Client: The target is a phosphopantetheine-binding protein from Streptomyces: MDDRSLFTDAPAVPALDETEAAVVRLWEEALQVRPLGRDDNFFEMGGTSMLAVRICGGVERLLGFRPTADQVFDTDTLAEFAALVRAAAPVAAPALVRAA

The starting antibody Fv, with each chain numbered sequentially, is: VH: DVQLQESGPSLVKPSQTLSLTCSVTGDSIRSFRWSWIRKFPGNRLEYMGYVMPSGTAVYNPSLKSRISITRDTSKNQYYLDLNSVTTEDTATYYCANGVSYYWGQGTLVTVSA VL: DIVLTQSPATLSVTPGNSVSLSCRASQSVNLLVHWYQQKSHESPRLLIKYGVFSVSGIPSRFRGRGRGTRFRLSINSVETEDFGMYFCQQRFGGKYTFGGGTKLEIK

Consultant: The structures and binding changes here all come from computation, not measurement.

Client: Heavy S31G with heavy R33D: good idea or bad idea for binding?

Consultant: Bad idea; predicted binding drops sharply. In CDR-H1, S31 only grazes the target, but R33 forms a salt bridge with target E44 and rests against target T77. The variant has no reliable pose. Aspartate would face a like charge, a plausible cause, though the two edits aren't separated.

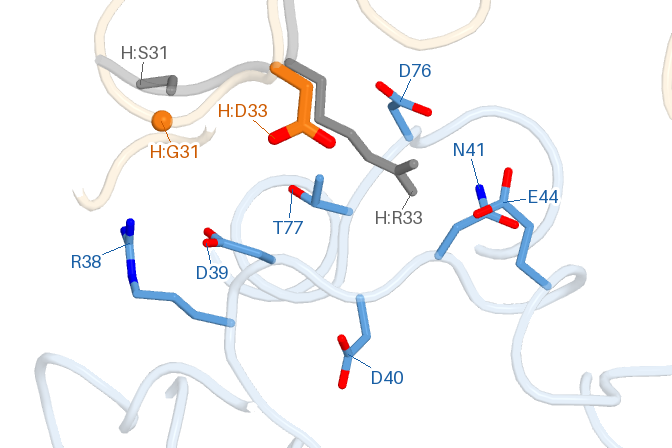
Heavy R33D and S31G are overlaid on the earlier pose near target E44, D76 and T77, with old side chains gray, new ones orange and target residues blue. Each close-up shows one of several predicted models, with close polar atoms joined by dashes; the description keeps to bonds found in a majority of the models.

Client: Do heavy F32W and G98D cost us anything in binding?

Consultant: Yes, the model expects a loss. F32 lies against target E80, on a helix, and G98 in CDR-H3 brushes target D76. The new pose is uncertain, but extra bulk and an acid beside an acid could both be unwelcome.

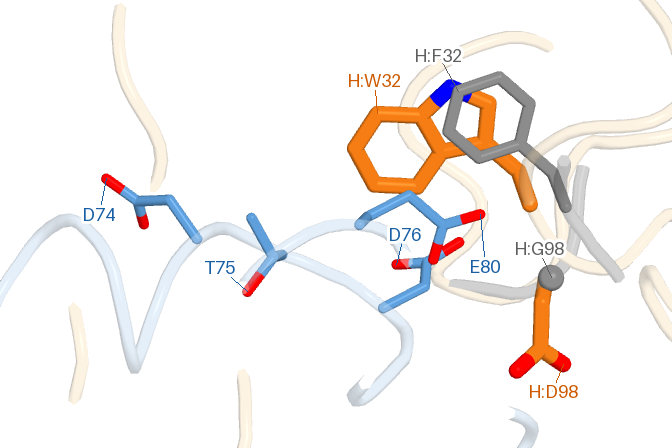
Heavy F32W and G98D are shown with target D74, D76 and E80.

Client: Does heavy R33N with S54Y improve binding, or is it a liability?

Consultant: It's a large predicted liability, with no dependable pose. Asparagine cannot keep R33's salt bridge to target E44. S54, in CDR-H2, hydrogen-bonds to target D39 through side chain and backbone and touches target V13, a spot tyrosine may be too big for.

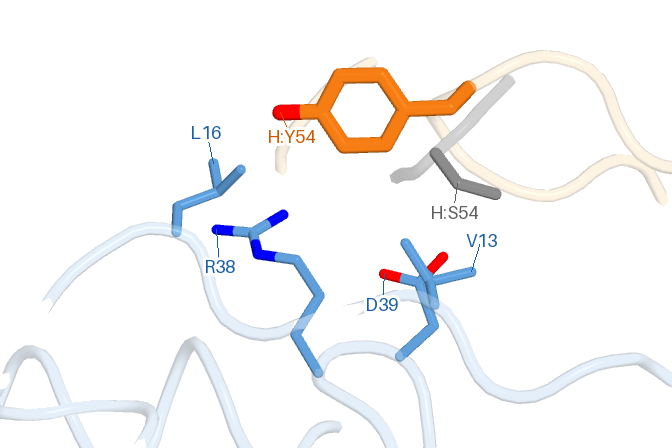
Heavy S54Y is shown with target V13, L16, R38 and D39.

Client: Heavy S54Q with light Y50W: good idea or bad?

Consultant: Bad; computed affinity falls steeply. Light Y50, in CDR-L2, hydrogen-bonds to target N41 and leans on target F43. Both edits enlarge a hydrogen-bonding residue and might crowd the site, but the structure is too uncertain to tell.

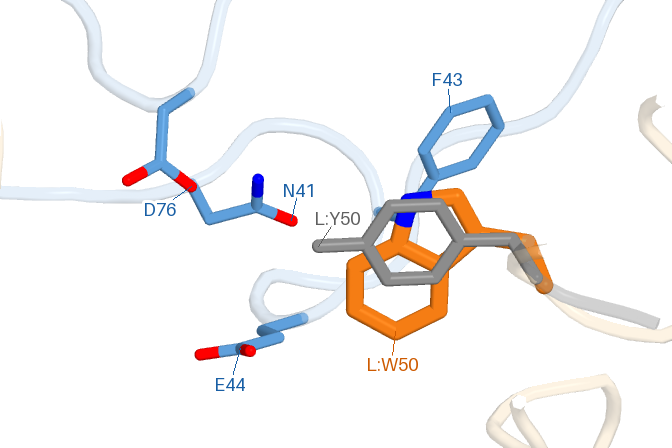
Light Y50W is overlaid on the earlier pose beside target N41, F43 and E44.

Client: Is there a binding cost to light Y50T and F53I?

Consultant: Yes, a heavy one in the prediction. Both original rings meet target F43, and F53 also reaches target F73. Removing them together may leave that hydrophobic patch poorly covered, although no trustworthy pose emerges to confirm it.

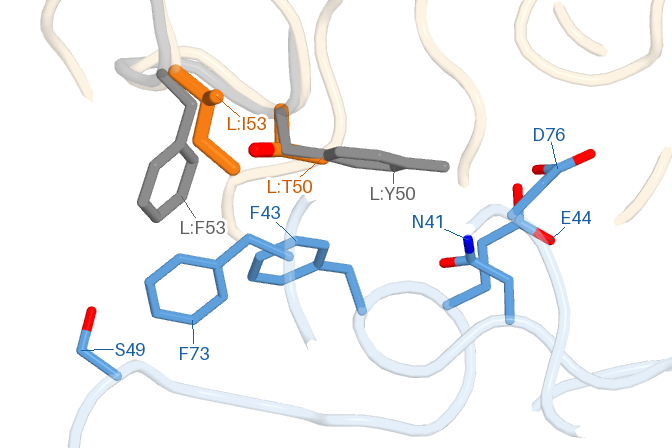
Light Y50T and F53I are overlaid on the earlier pose near target N41, F43 and F73.

Client: Is heavy S31G with T56S an improvement or a liability?

Consultant: A liability, as modelled, and the pose is unresolved. S31 only skims target T77 and E80, and T56 in CDR-H2 has no consistent contact, so the contacts don't explain it. The starting design remains the running best.

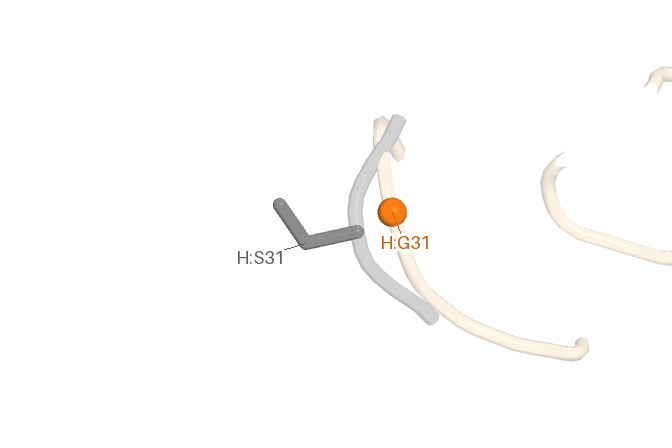
Heavy S31G is shown, with no target residue close enough to draw.

Client: Heavy S31D with light F53I: good or bad for binding?

Consultant: Good; predicted affinity rises greatly, and this becomes the running best. Where serine hardly engaged, D31 forms a salt bridge with target R38, backbone hydrogen bonds with target T77 and E80, and contact with target A79, despite sitting near the like charge of target E20. Light I53 still covers target F43 and F73. Heavy R33 gains a backbone hydrogen bond to target D76, while light R91 loses its bridge to target E44. The new contacts point toward D31, though neither edit is tested alone.

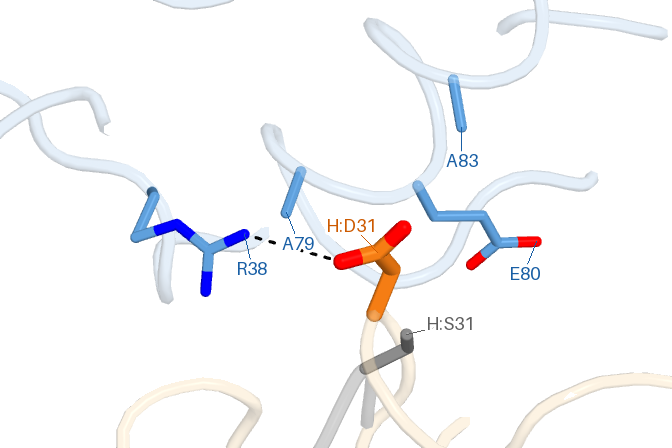
Heavy S31D is shown with target R38, A79, E80 and A83.

Client: Do heavy F32L and R33K cost us any binding?

Consultant: Yes, predicted binding slips. L32 touches target D76 as well as E80, and K33 keeps the bridge to target E44 but lacks arginine's hydrogen bond to the target D39 backbone. Light K49 also loses contact with target F73. Charge alone may not replace arginine's broad hydrogen-bonding head, though leucine could share the blame.

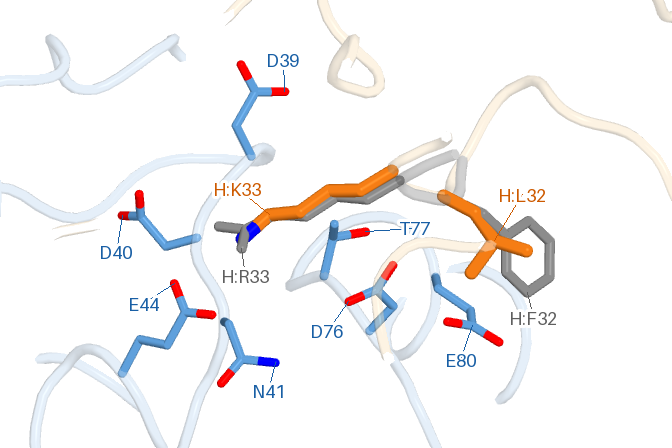
Heavy R33K and F32L are shown with target D39, E44, D76, T77 and E80.

Client: Do heavy S54Y and G98R help binding or hurt it?

Consultant: They hurt it badly in the model, which finds no convincing pose. Tyrosine again displaces the serine bonded to target D39. Arginine might seem to suit nearby target D76, but a glycine's place may offer it little room.

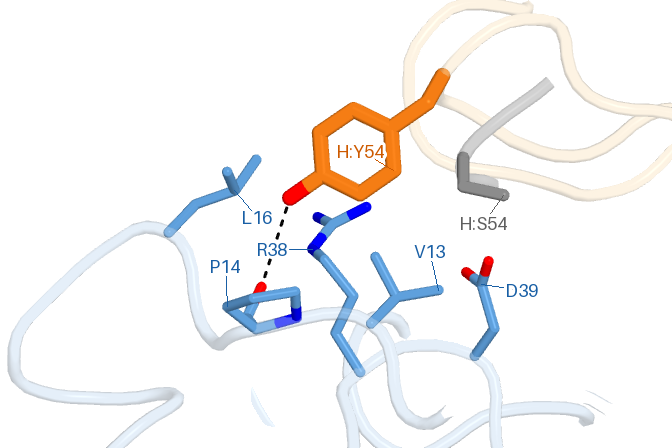
Heavy S54Y is shown with target V13, P14, L16, R38 and D39.

Client: Light R91Y with G94N: good idea or bad?

Consultant: Bad; expected binding falls a long way. In the running best, both CDR-L3 residues only brush target E44. Y91 now presses against it and N94 hydrogen-bonds to target T8, while light Y96 loses its packing with E44. Removing a positive charge beside that glutamate may outweigh the added contacts.

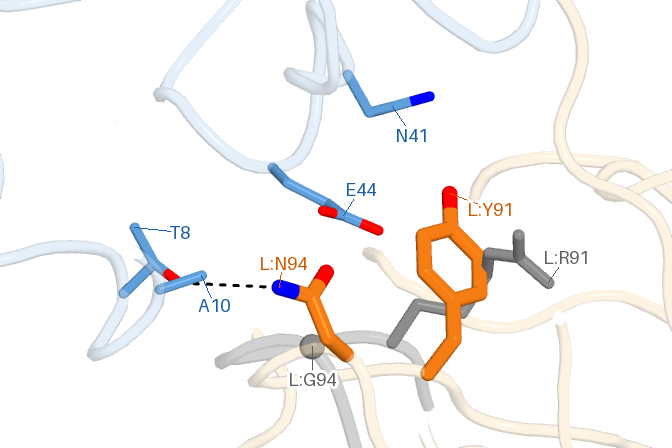
Light R91Y and G94N are shown with target T8, A10, N41 and E44.

Client: Would heavy D31K and S54V cost us binding?

Consultant: Yes, a great deal is predicted to go, and the pose becomes unreliable. Lysine puts a positive charge where D31 pairs with target R38, and valine has no hydroxyl to offer target D39. Either could be responsible.

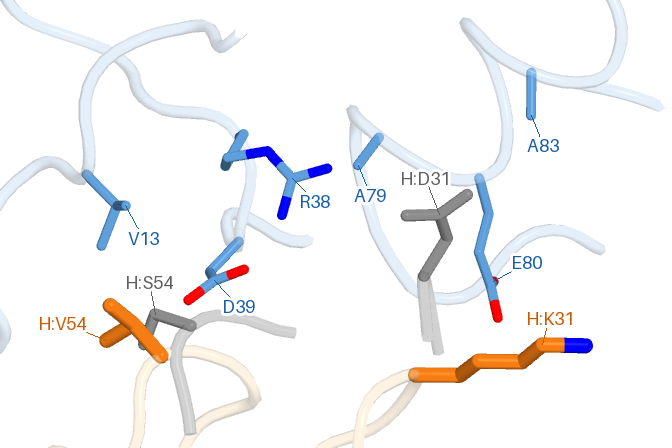
Heavy D31K and S54V are shown with target V13, R38, D39 and E80.

Client: Does heavy F32K with V99L improve binding, or is it a liability?

Consultant: It improves predicted binding and becomes the running best. K32 keeps phenylalanine's contact with target E80 and adds a salt bridge. L99, in CDR-H3, reaches target D74 as well as D76. Heavy R33 trades its bond to the target D39 backbone for a bridge to D76, and light R91 regains its bridge to target E44. Better charge matching on this acidic face probably helps, as may leucine's reach.

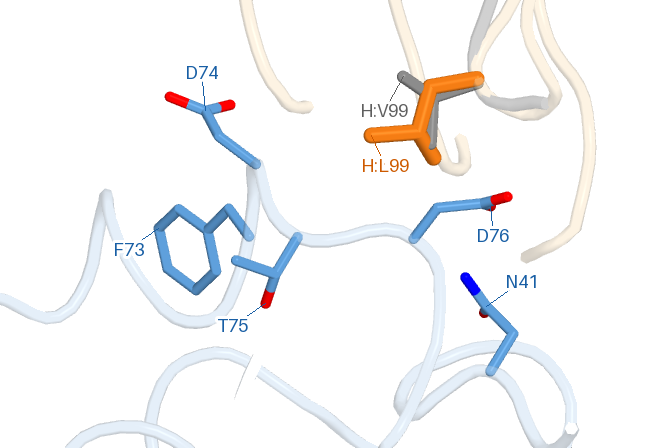
Heavy V99L is shown with target F73, D74, T75 and D76.

Client: Heavy M52A with light N30R: good or bad?

Consultant: Good; modelled affinity rises, so both carry forward into the running best. A52 still touches target D39, and R30 in CDR-L1 meets target F7, where asparagine had no lasting contact. Heavy P53 gains a backbone hydrogen bond to target R38, heavy T56 reaches target P11, and light Y50 hydrogen-bonds to target E44. The smaller alanine may let CDR-H2 settle closer, while arginine extends the interface.

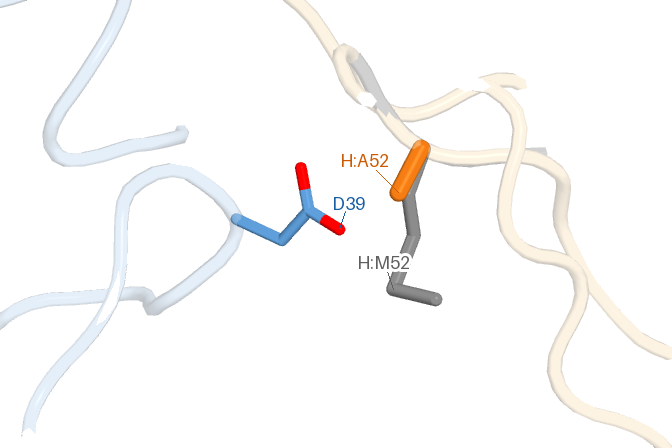
Heavy M52A is shown with target D39.

Client: Do heavy Y101W and light Y50F cost us anything?

Consultant: No real cost; predicted binding holds, and the running best stays. W101 gives up tyrosine's hydrogen bond to target D74. F50 stays against target F43 but loses the bonds to target N41 and E44. Heavy D31's bridge to target R38 goes too, so these polar links seem dispensable here.

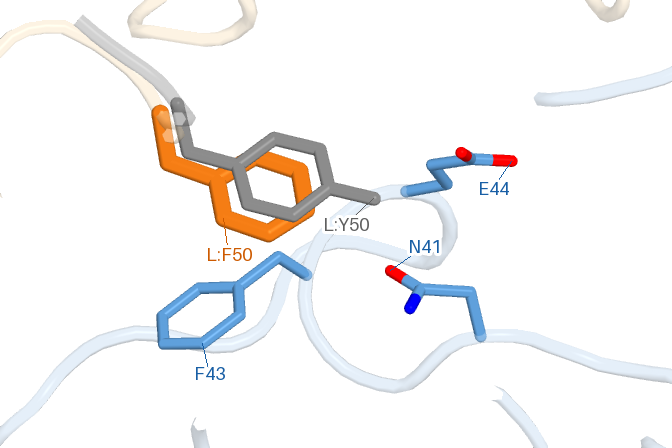
Light Y50F is shown with target N41, F43 and E44.

Client: Is heavy A52Y with light G94M a gain or a liability?

Consultant: A predicted liability. Y52 touches target D39 just as alanine does, and M94 grazes target D9 instead of F7 and T8. Heavy D31 loses its packing with target A79 and E80, and heavy K32 its bridge to E80. The added bulk may shift CDR-H1 off that helix.

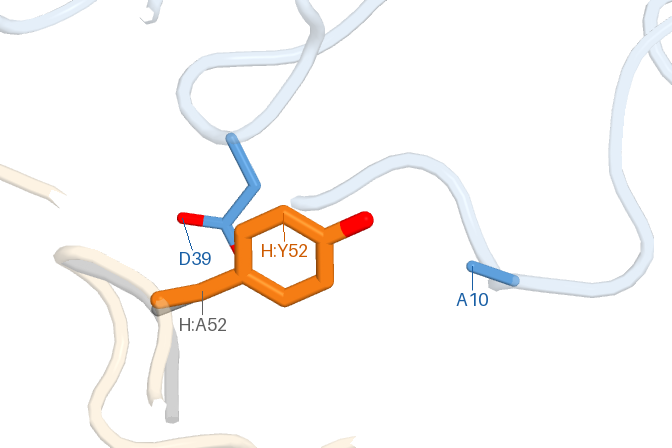
Heavy A52Y is shown with target A10 and D39.

Client: Light L32I with Y50I: good idea or bad?

Consultant: Neither, really. Computed binding holds steady, so we keep the running best. I32 meets target F43 and E44 as leucine does. I50 keeps only the F43 contact, and heavy D31 again loses its bridge to target R38. Covering F43 seems to matter more at light 50 than hydrogen bonding, which might also explain the earlier loss with small, polar threonine.

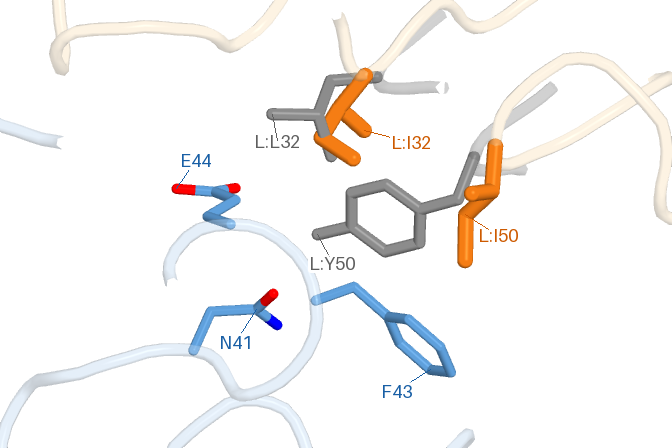
Light Y50I and L32I are shown with target N41, F43 and E44.

Client: Do we pay for heavy P53S and light Y96E in binding?

Consultant: Yes, binding is predicted to weaken. S53 hydrogen-bonds to target R38 and D39 but gives up proline's packing against target D39, T77 and A79. E96, in CDR-L3, replaces a hydrogen bond to target E44 with a like charge. Heavy D31 also loses contacts. Both repulsion and looser packing are plausible causes.

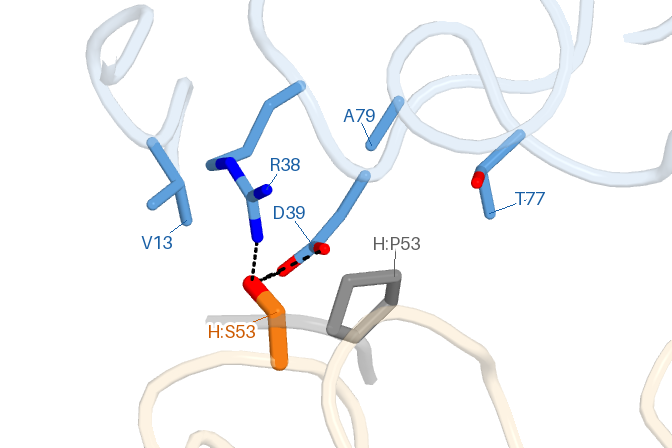
Heavy P53S is shown with target R38, D39, T77 and A79.

Client: Does heavy D31K with S54R improve binding, or is it a liability?

Consultant: It's a severe liability in the prediction. K31 loses the bridge to target R38 and sits near target R86. R54 touches target V13 and L16 but drops the bonds to target D39 and approaches R38. This corner has basic residues of its own, which probably repel both additions.

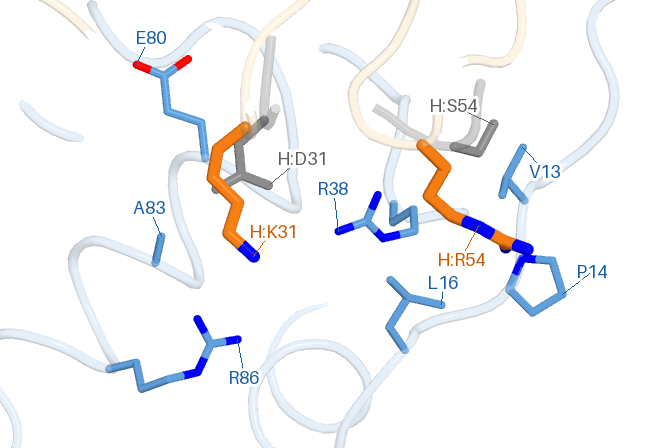
Heavy D31K and S54R are shown with target V13, L16, R38 and R86.

Client: Which design comes out best overall?

Consultant: The one carrying heavy S31D, F32K, M52A and V99L with light N30R and F53I. It is predicted to bind far better than the start, with a confidently modelled interface: VH: DVQLQESGPSLVKPSQTLSLTCSVTGDSIRDKRWSWIRKFPGNRLEYMGYVAPSGTAVYNPSLKSRISITRDTSKNQYYLDLNSVTTEDTATYYCANGLSYYWGQGTLVTVSA VL: DIVLTQSPATLSVTPGNSVSLSCRASQSVRLLVHWYQQKSHESPRLLIKYGVISVSGIPSRFRGRGRGTRFRLSINSVETEDFGMYFCQQRFGGKYTFGGGTKLEIK

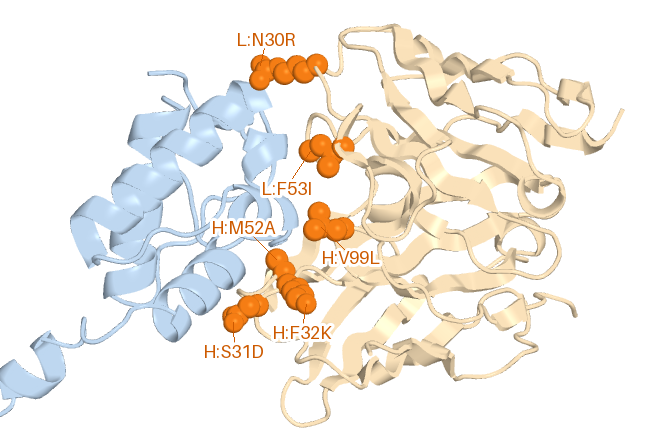
The final complex is shown with the target pale blue, the binder pale orange and changed side chains as orange spheres.

Client: So what does this target want from a binder?

Consultant: The predictions favor charge matched patch by patch. Target E44, D74, D76 and E80 are met by heavy R33 and K32 and light K49 and R91, with light Y96 hydrogen-bonding to E44. Near target R38, they favor aspartate at heavy 31 and a compact CDR-H2: alanine at 52, proline at 53 and serine at 54, bonded to target D39. Target F43 suits hydrophobic side chains at light 32, 50 and 53, which need not be aromatic. Heavy L99 and light R30 extend the contact to target D74 and F7.

They disfavor acids facing target E44, positive charges near target R38, larger residues at heavy 54, and replacing heavy R33 or G98. Since every edit comes paired with another, each preference at a single position remains an inference.